Engineer: The target is a hemerythrin-like domain-containing protein from Pseudomonadota: MPRTGVLLSLSREHHTSLVIARAARNAAESNDAALYLTAVKRIEAHWHDMLASHFAQEEALLQLVEDTLDTEIVSRILAEHEELCMLACESCALDSAVRLRRFGDLLAAHVRYEERVLFPQIQSHPRIADETEEPY

The starting binder is a nanobody: EVQLVESGGGVVQPGGSLRLSCAASGSTSSRKTFAWYRQAPGKQRELVALINSIGATFSADSVKGRFTISRVNAKDTVYLQMNSLRPEDTALYYCYMWYFGGKKWHSYWGQGTLVTVSS

Computed backbone of the complex, before any changes:
Amino acid sequence: MPRTGVLLSLSREHHTSLVIARAARNAAESNDAALYLTAVKRIEAHWHDMLASHFAQEEALLQLVEDTLDTEIVSRILAEHEELCMLACESCALDSAVRLRRFGDLLAAHVRYEERVLFPQIQSHPRIADETEEPY
Amino acid sequence: EVQLVESGGGVVQPGGSLRLSCAASGSTSSRKTFAWYRQAPGKQRELVALINSIGATFSADSVKGRFTISRVNAKDTVYLQMNSLRPEDTALYYCYMWYFGGKKWHSYWGQGTLVTVSS
């Protein structure tokens, strides 16, 4: 079933997040402090420019369709949003290589989980299937 | 008992500004999302803006650049700063709050505050 409306918009943003996740993993493996600095700034910018709003929108969708979702899926999505926020925030105290590797791995896995598990379960919901790209 | 109390609605000329407030009481969760919805006569209720527990925001395209949602966690209060108001913004504005806890969803609506934009 092709994605439409708000899920299509979110799926398009997922492509950008996967690029950022790969760059973070590559930087973490480089052993180059200048590349760490650049990649850290890139994930912090990604948070401010896209990911924070993306997560807020997804959380609204989870609440919107609450009657159809397994609570284990909800718990995982919310926990991963929280951890990704902590990793992307300027206050993160982790060593840069560790931070970048964890962020890249978690973001990629999170995006794939949403695309393969979450979205297929909610895309037929009447409140999702009939929506414009604006969330409710 | 959770309660949401809105304030700040009123009558304003086009191009004017208003600031809505919503104070929450009775909730023990620290992981709350607040949203503003609005409903104009004869229309469906629509999301205006939301702010989650970590401060991330989302706003409808129709209000981007004009409305800003913010929150003060110590006061358990959310605000909607509305600038450059248009007649099309005339609606009853509702505060909405929700969180996921104890493996279930909790959600609450305020009673609404009226915003009228007219000359």

With each chain numbered sequentially, where do they meet?

Analyst: On a largely helical surface. In CDR1, Arg31 pairs with target Glu82. CDR2 covers target Trp47, Cys85 and the stretch from Ala52 to Glu59, while CDR3 aromatics lie against target residues from Ala60 to Leu78. Every structure and binding outcome here is computed, not measured.

Engineer: Take Ala56Asn + Lys103Pro + Trp105Phe. Binder Ala56 rests on target Ala52, Lys103 grazes target Thr71, and Trp105 covers target Leu62, Gln63, Glu66 and Val74. Do these edits compromise binding?

Analyst: Yes, severely, in the prediction. No reliable pose emerges, so contacts cannot explain the loss, and no single edit can be blamed.

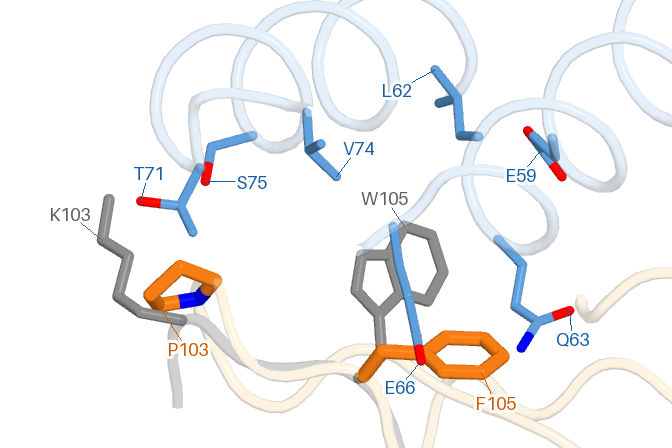
Trp105Phe and Lys103Pro on the earlier pose, with old side chains gray, new ones orange, and target residues, including Gln63 and Thr71, blue. In every panel, a dashed line is a polar contact in that particular model; some don't hold up in repeat predictions, and the text doesn't count them.

Engineer: How does Asn52Lys + Ile54Phe + Trp98Tyr + Trp105Met affect the thermodynamic favourability of binding? Besides Trp105's contacts, Asn52 hydrogen-bonds to target Glu59, Ile54 meets target Trp47 and Cys85, and Trp98 lies against target Ala60 and Gln63.

Analyst: Predicted favourability drops sharply. Again there is no trustworthy pose to interpret, and the start remains the incumbent.

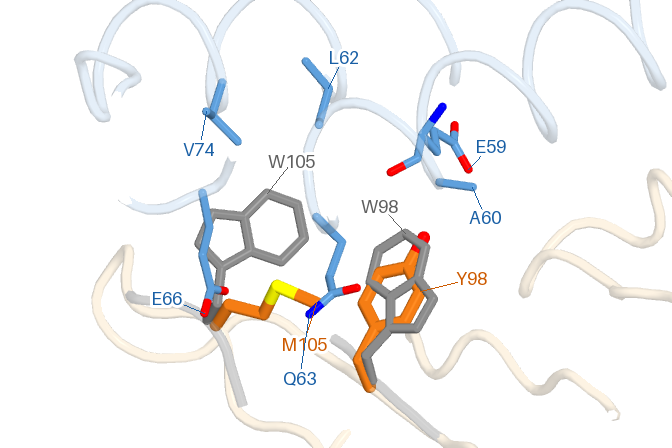
Trp105Met and Trp98Tyr on the earlier pose, near target Ala60, Gln63 and Val74.

Engineer: Rate Trp98Arg, replacing the ring against target Ala60 and Gln63, as positive, negative or null for affinity.

Analyst: Strongly negative, as modelled. Arginine hydrogen-bonds to target Gln63 but leaves Ala60. A flexible, charged chain probably substitutes poorly for an aromatic face.

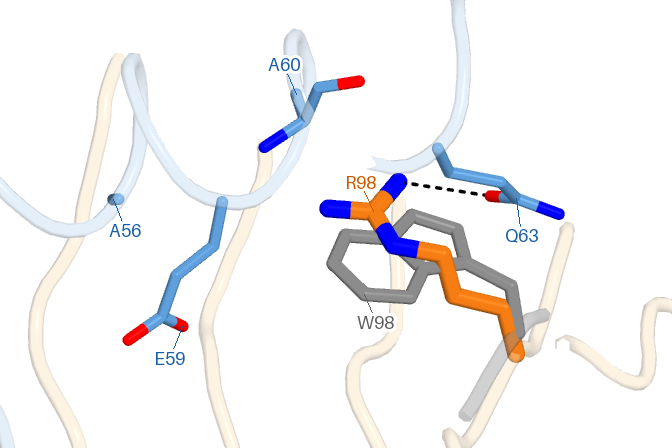
Trp98Arg beside target Glu59, Ala60 and Gln63.

Engineer: Is Trp98Tyr alone, replacing that same ring, likely to harm binding?

Analyst: No, it is predicted to help, and becomes the incumbent. Tyrosine lies against target Glu59 and Gln63 and hydrogen-bonds to the glutamate, so a ring with a polar tip may suit this spot. The pose also shifts, and binder Asn52 loses its hydrogen bond.

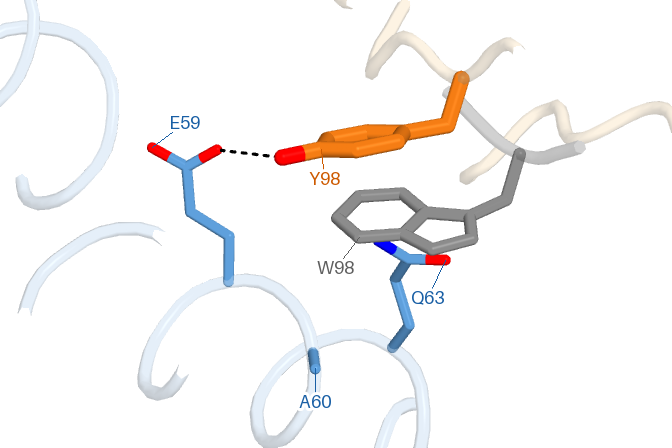
Trp98Tyr beside target Glu59, Ala60 and Gln63.

Engineer: Does Arg31Lys + Phe100Val + Gly102Asp improve complementarity? Arg31 forms a salt bridge with target Glu82, Phe100 covers target Thr71, Val74 and Leu78, and Gly102 has no lasting contact.

Analyst: Yes, predicted binding improves, and all three carry forward. Lys31 keeps the bridge, Val100 retains only target Val74, and Asp102 finds no steady partner. In a shifted pose, binder Tyr37 hydrogen-bonds to target Gln63, and binder Leu50 meets target Ala56 and Glu59. That reseating may explain the gain, but no edit is isolated.

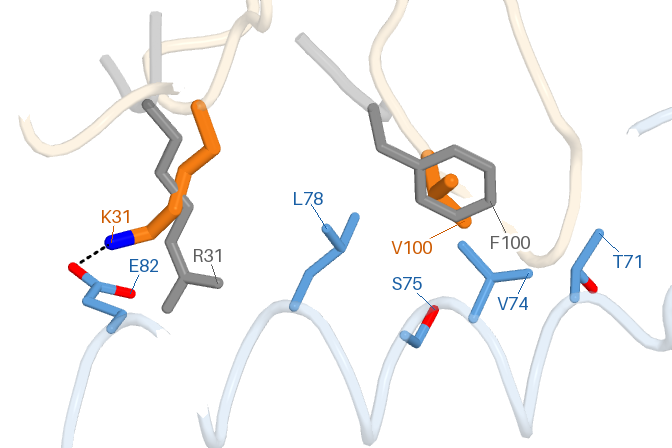
Phe100Val and Arg31Lys with target Val74, Leu78 and Glu82.

Engineer: Should Lys31Arg + Tyr98Phe + Trp105Phe go into affinity maturation? Lys31 pairs with target Glu82, Tyr98 bonds to target Glu59's backbone, and Trp105 covers its patch while hydrogen-bonding to target Glu66.

Analyst: Optional; predicted binding is about the same, so the incumbent stays. Arg31 keeps the bridge, Phe98 skims target Glu59 and Leu78, and Phe105 meets target Glu66 and Val74. In this combination, rings without hydrogen bonds seem sufficient.

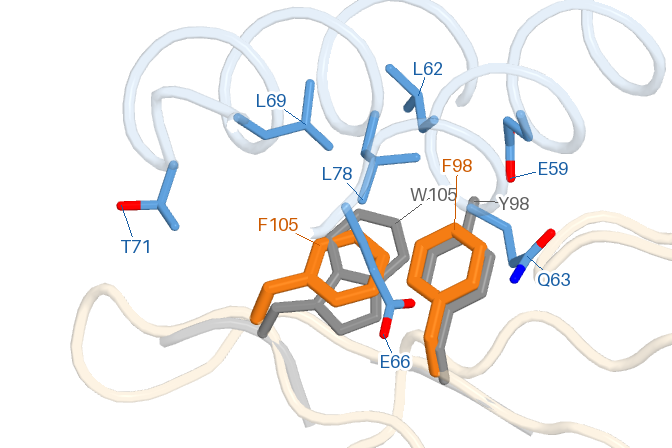
Trp105Phe and Tyr98Phe with target Glu59, Glu66 and Leu78.

Engineer: Binder Ala56 sits against target Ala52. Does Ala56Pro compromise binding relative to the incumbent?

Analyst: Yes, the predicted loss is large. Proline keeps that contact and reaches target Trp47, which binder Ile54 loses. Its rigid backbone may distort CDR2.

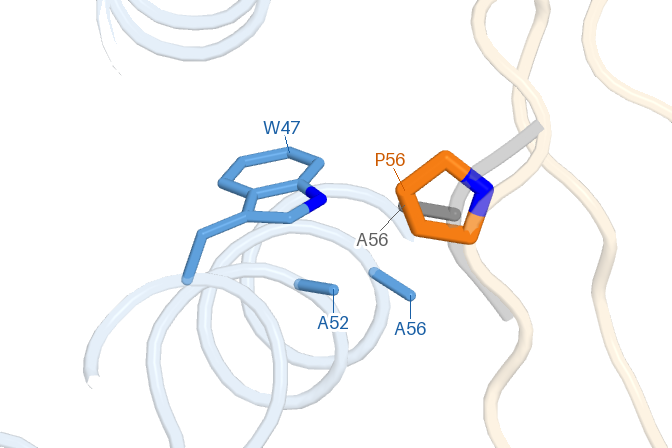
Ala56Pro with target Trp47, Ala52 and Ala56.

Engineer: Binder Lys104 only brushes target Thr71. How does Lys104Asp affect the favourability of binding?

Analyst: It is essentially unaffected in the prediction, and the edit is not kept. Aspartate grazes target Thr71 and Ser75, perhaps too lightly for charge to matter. The pose shifts and binder Lys31 loses its salt bridge, suggesting that other contacts can compensate.

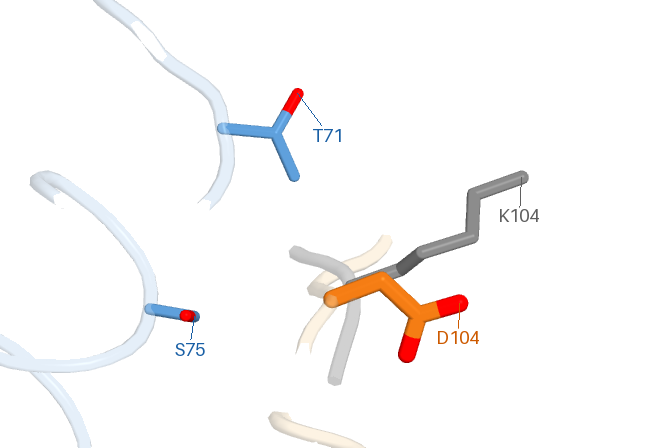
Lys104Asp near target Thr71 and Ser75, with the old binder on the new pose.

Engineer: Rate Thr33Lys + Ala56Leu + Phe58Tyr for affinity. Thr33 hydrogen-bonds to target Glu59, binder Ala56 touches target Ala52, and Phe58 covers target Ala56 and Gln57.

Analyst: Most likely negative, by a wide computed margin. Lys33 forms a salt bridge with target Glu59, Leu56 reaches target Trp47 and Cys85, and Tyr58 lies on target Ser53 and Ala56. Binder Asn52 loses its hydrogen bond and Leu50 some packing, so disturbing CDR2 may outweigh the new bridge.

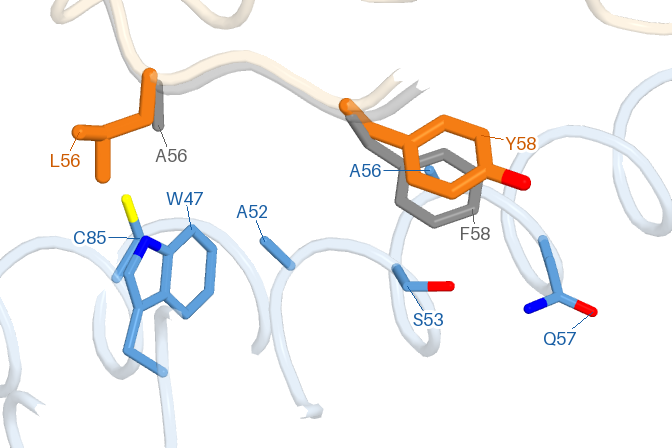
Phe58Tyr and Ala56Leu near target Trp47, Ser53 and Cys85, with the old binder on the new pose.

Engineer: Is Tyr96Leu + Tyr98Trp + Lys104Arg + Ser107Val likely to be harmful? Tyr96 leans on target Gln63 and, like Ser107, hydrogen-bonds to target Glu66. Tyr98 bonds to target Glu59's backbone, and Lys104 brushes target Thr71.

Analyst: No, it is predicted to be beneficial, and becomes the incumbent. Restored Trp98 spans target Glu59, Gln63 and Leu78, while the other three make glancing contacts. Broader packing may offset the lost hydrogen bonds. Since tyrosine beats tryptophan in the starting design, either the preference depends on context or the accompanying edits supply the gain.

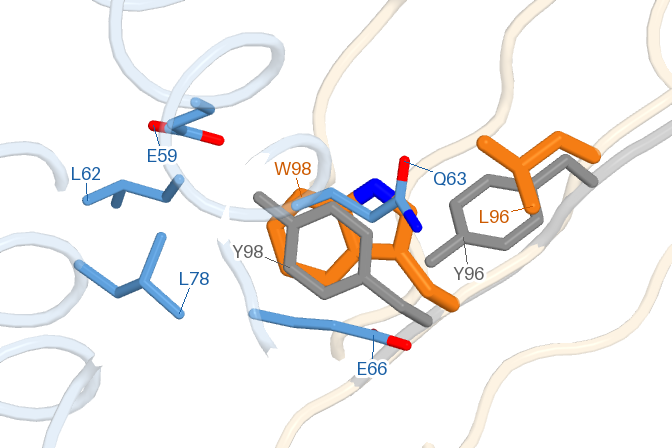
Tyr98Trp and Tyr96Leu with target Glu59, Gln63 and Leu78.

Engineer: Does Thr57Ser + Leu96Trp + Arg104Asp improve complementarity? The existing contacts are faint: Thr57 with target Ala52, Ser53 and Ala56, Leu96 with target Gln63, and Arg104 with target Thr71.

Analyst: No, modelled binding worsens greatly. Ser57 and Asp104 remain marginal. Trp96 settles on target Gln63, which binder Trp105 loses, and binder Trp98 leaves target Glu59. Three tryptophans may crowd one another, though the other edits could contribute.

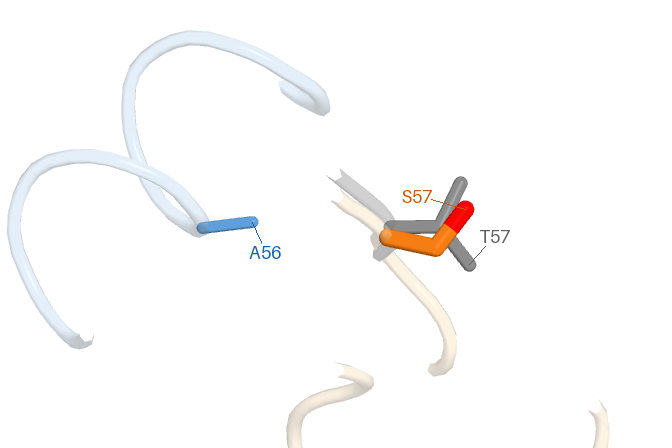
Thr57Ser beside target Ala56.

Engineer: Should Thr57Ser + Phe58Gln + Leu96Asn + Trp105Lys go into maturation? Thr57 and Leu96 have those faint contacts, Phe58 covers target Ala56 and Gln57, and Trp105 spans target Leu62, Gln63, Glu66 and Val74.

Analyst: No; it is expected to undermine binding badly. Ser57 and Asn96 hardly engage, Gln58 touches target Ala56 and hydrogen-bonds to Ser53, and Lys105 retains only target Glu66. Losing two aromatic surfaces is a plausible cause.

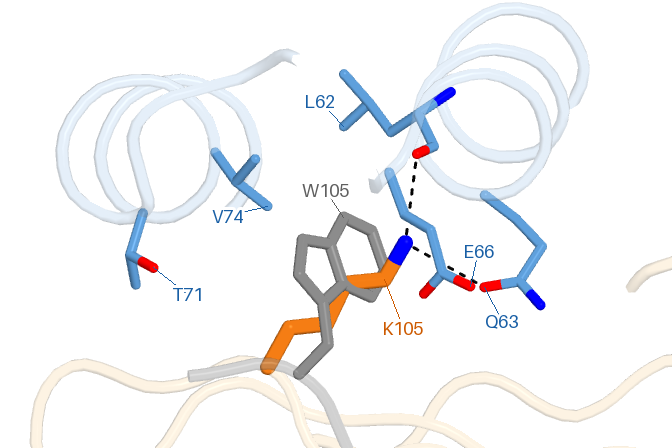
Trp105Lys with target Leu62, Gln63, Glu66 and Val74.

Engineer: Binder Leu50 rests on target Ala56 and Ala60. Does Leu50Phe compromise binding?

Analyst: Yes, predicted binding is weaker. Phenylalanine keeps both contacts and adds target Glu59, so the contacts don't explain it. The ring may be too bulky this close to the helix.

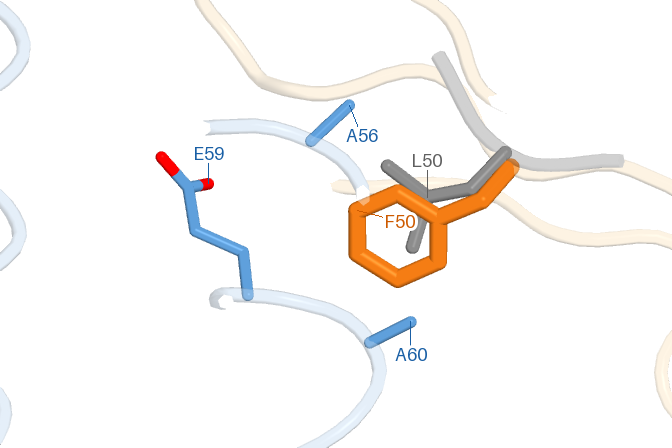
Leu50Phe with target Ala56, Glu59 and Ala60.

Engineer: Binder Asn52 touches and hydrogen-bonds to target Glu59. What does Asn52Leu do to the favourability of binding?

Analyst: It falls steeply in the prediction. Leucine meets target Phe55, Ala56 and Glu59 but offers no side-chain hydrogen bond, probably leaving the carboxylate covered and short of a partner. Binder Trp98 also loses target Leu78.

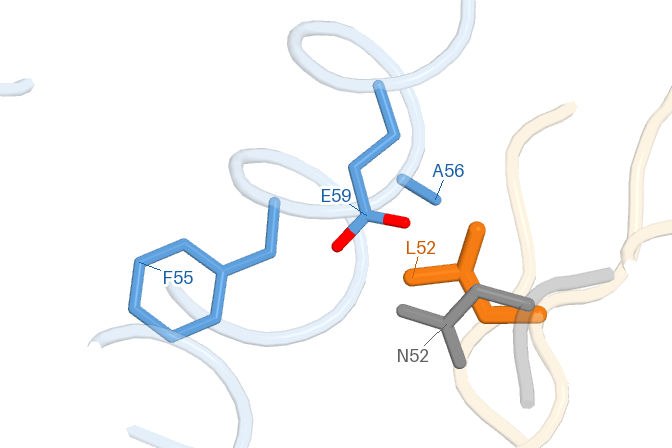
Asn52Leu with target Phe55, Ala56 and Glu59.

Engineer: Rate Phe58Arg for affinity, replacing the ring on target Ala56 and Gln57.

Analyst: Most likely negative, with a large predicted loss. No dependable pose remains to explain it, but the ring may be an anchor that a charged chain cannot replace.

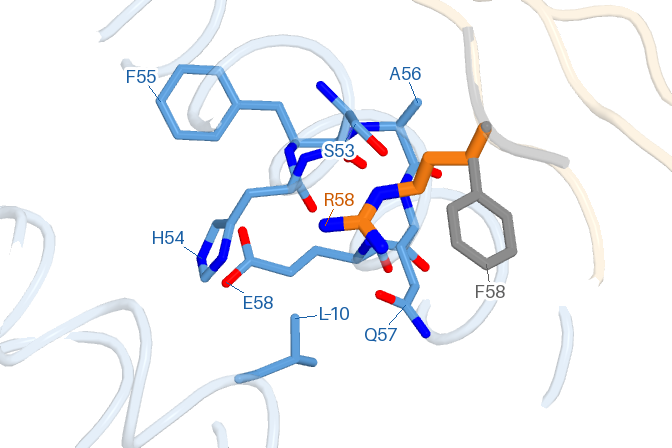
Phe58Arg on the earlier pose, near target Ser53, Ala56 and Gln57.

Engineer: Which design is best overall?

Analyst: The one carrying Arg31Lys + Tyr96Leu + Phe100Val + Gly102Asp + Lys104Arg + Ser107Val, with Trp98 restored. Its interface is confidently modelled, and it is predicted to bind far better than the start: EVQLVESGGGVVQPGGSLRLSCAASGSTSSKKTFAWYRQAPGKQRELVALINSIGATFSADSVKGRFTISRVNAKDTVYLQMNSLRPEDTALYYCLMWYVGDKRWHVYWGQGTLVTVSS

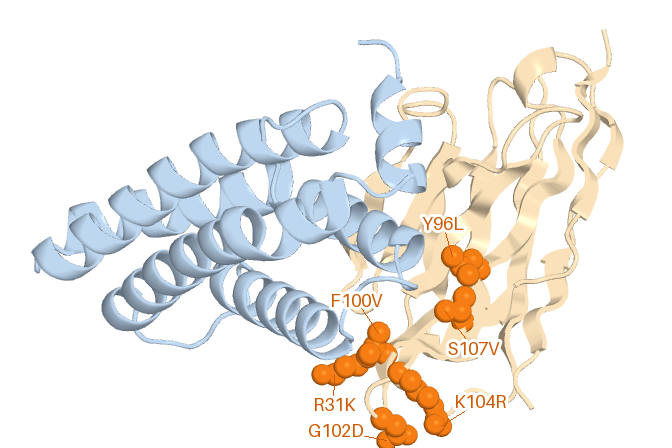
The final complex, with the target pale blue, the binder pale orange and changed side chains as orange spheres.

Engineer: What does this target want from a binder?

Analyst: The predictions favor keeping the starting CDR2: aliphatic Leu50 against target Ala56 and Ala60, polar Asn52 bonding to target Glu59, small Ala56 against target Ala52, and aromatic Phe58 on target Ala56 and Gln57. Hydrophobic Ile54 meets target Trp47, Glu82 and Cys85, though it is never varied alone.

In CDR3 they favor aromatics at 98 and 105, covering the target from Glu59 to Leu78. Lysine or arginine at binder position 31 pairs with target Glu82, while binder position 104 seems to tolerate either charge.

They disfavor arginine at binder positions 58 or 98, proline at 56, leucine at 52 and phenylalanine at 50. Those last three all touch more target residues yet weaken predicted binding, so matching shape and polarity appears to matter more than adding contacts.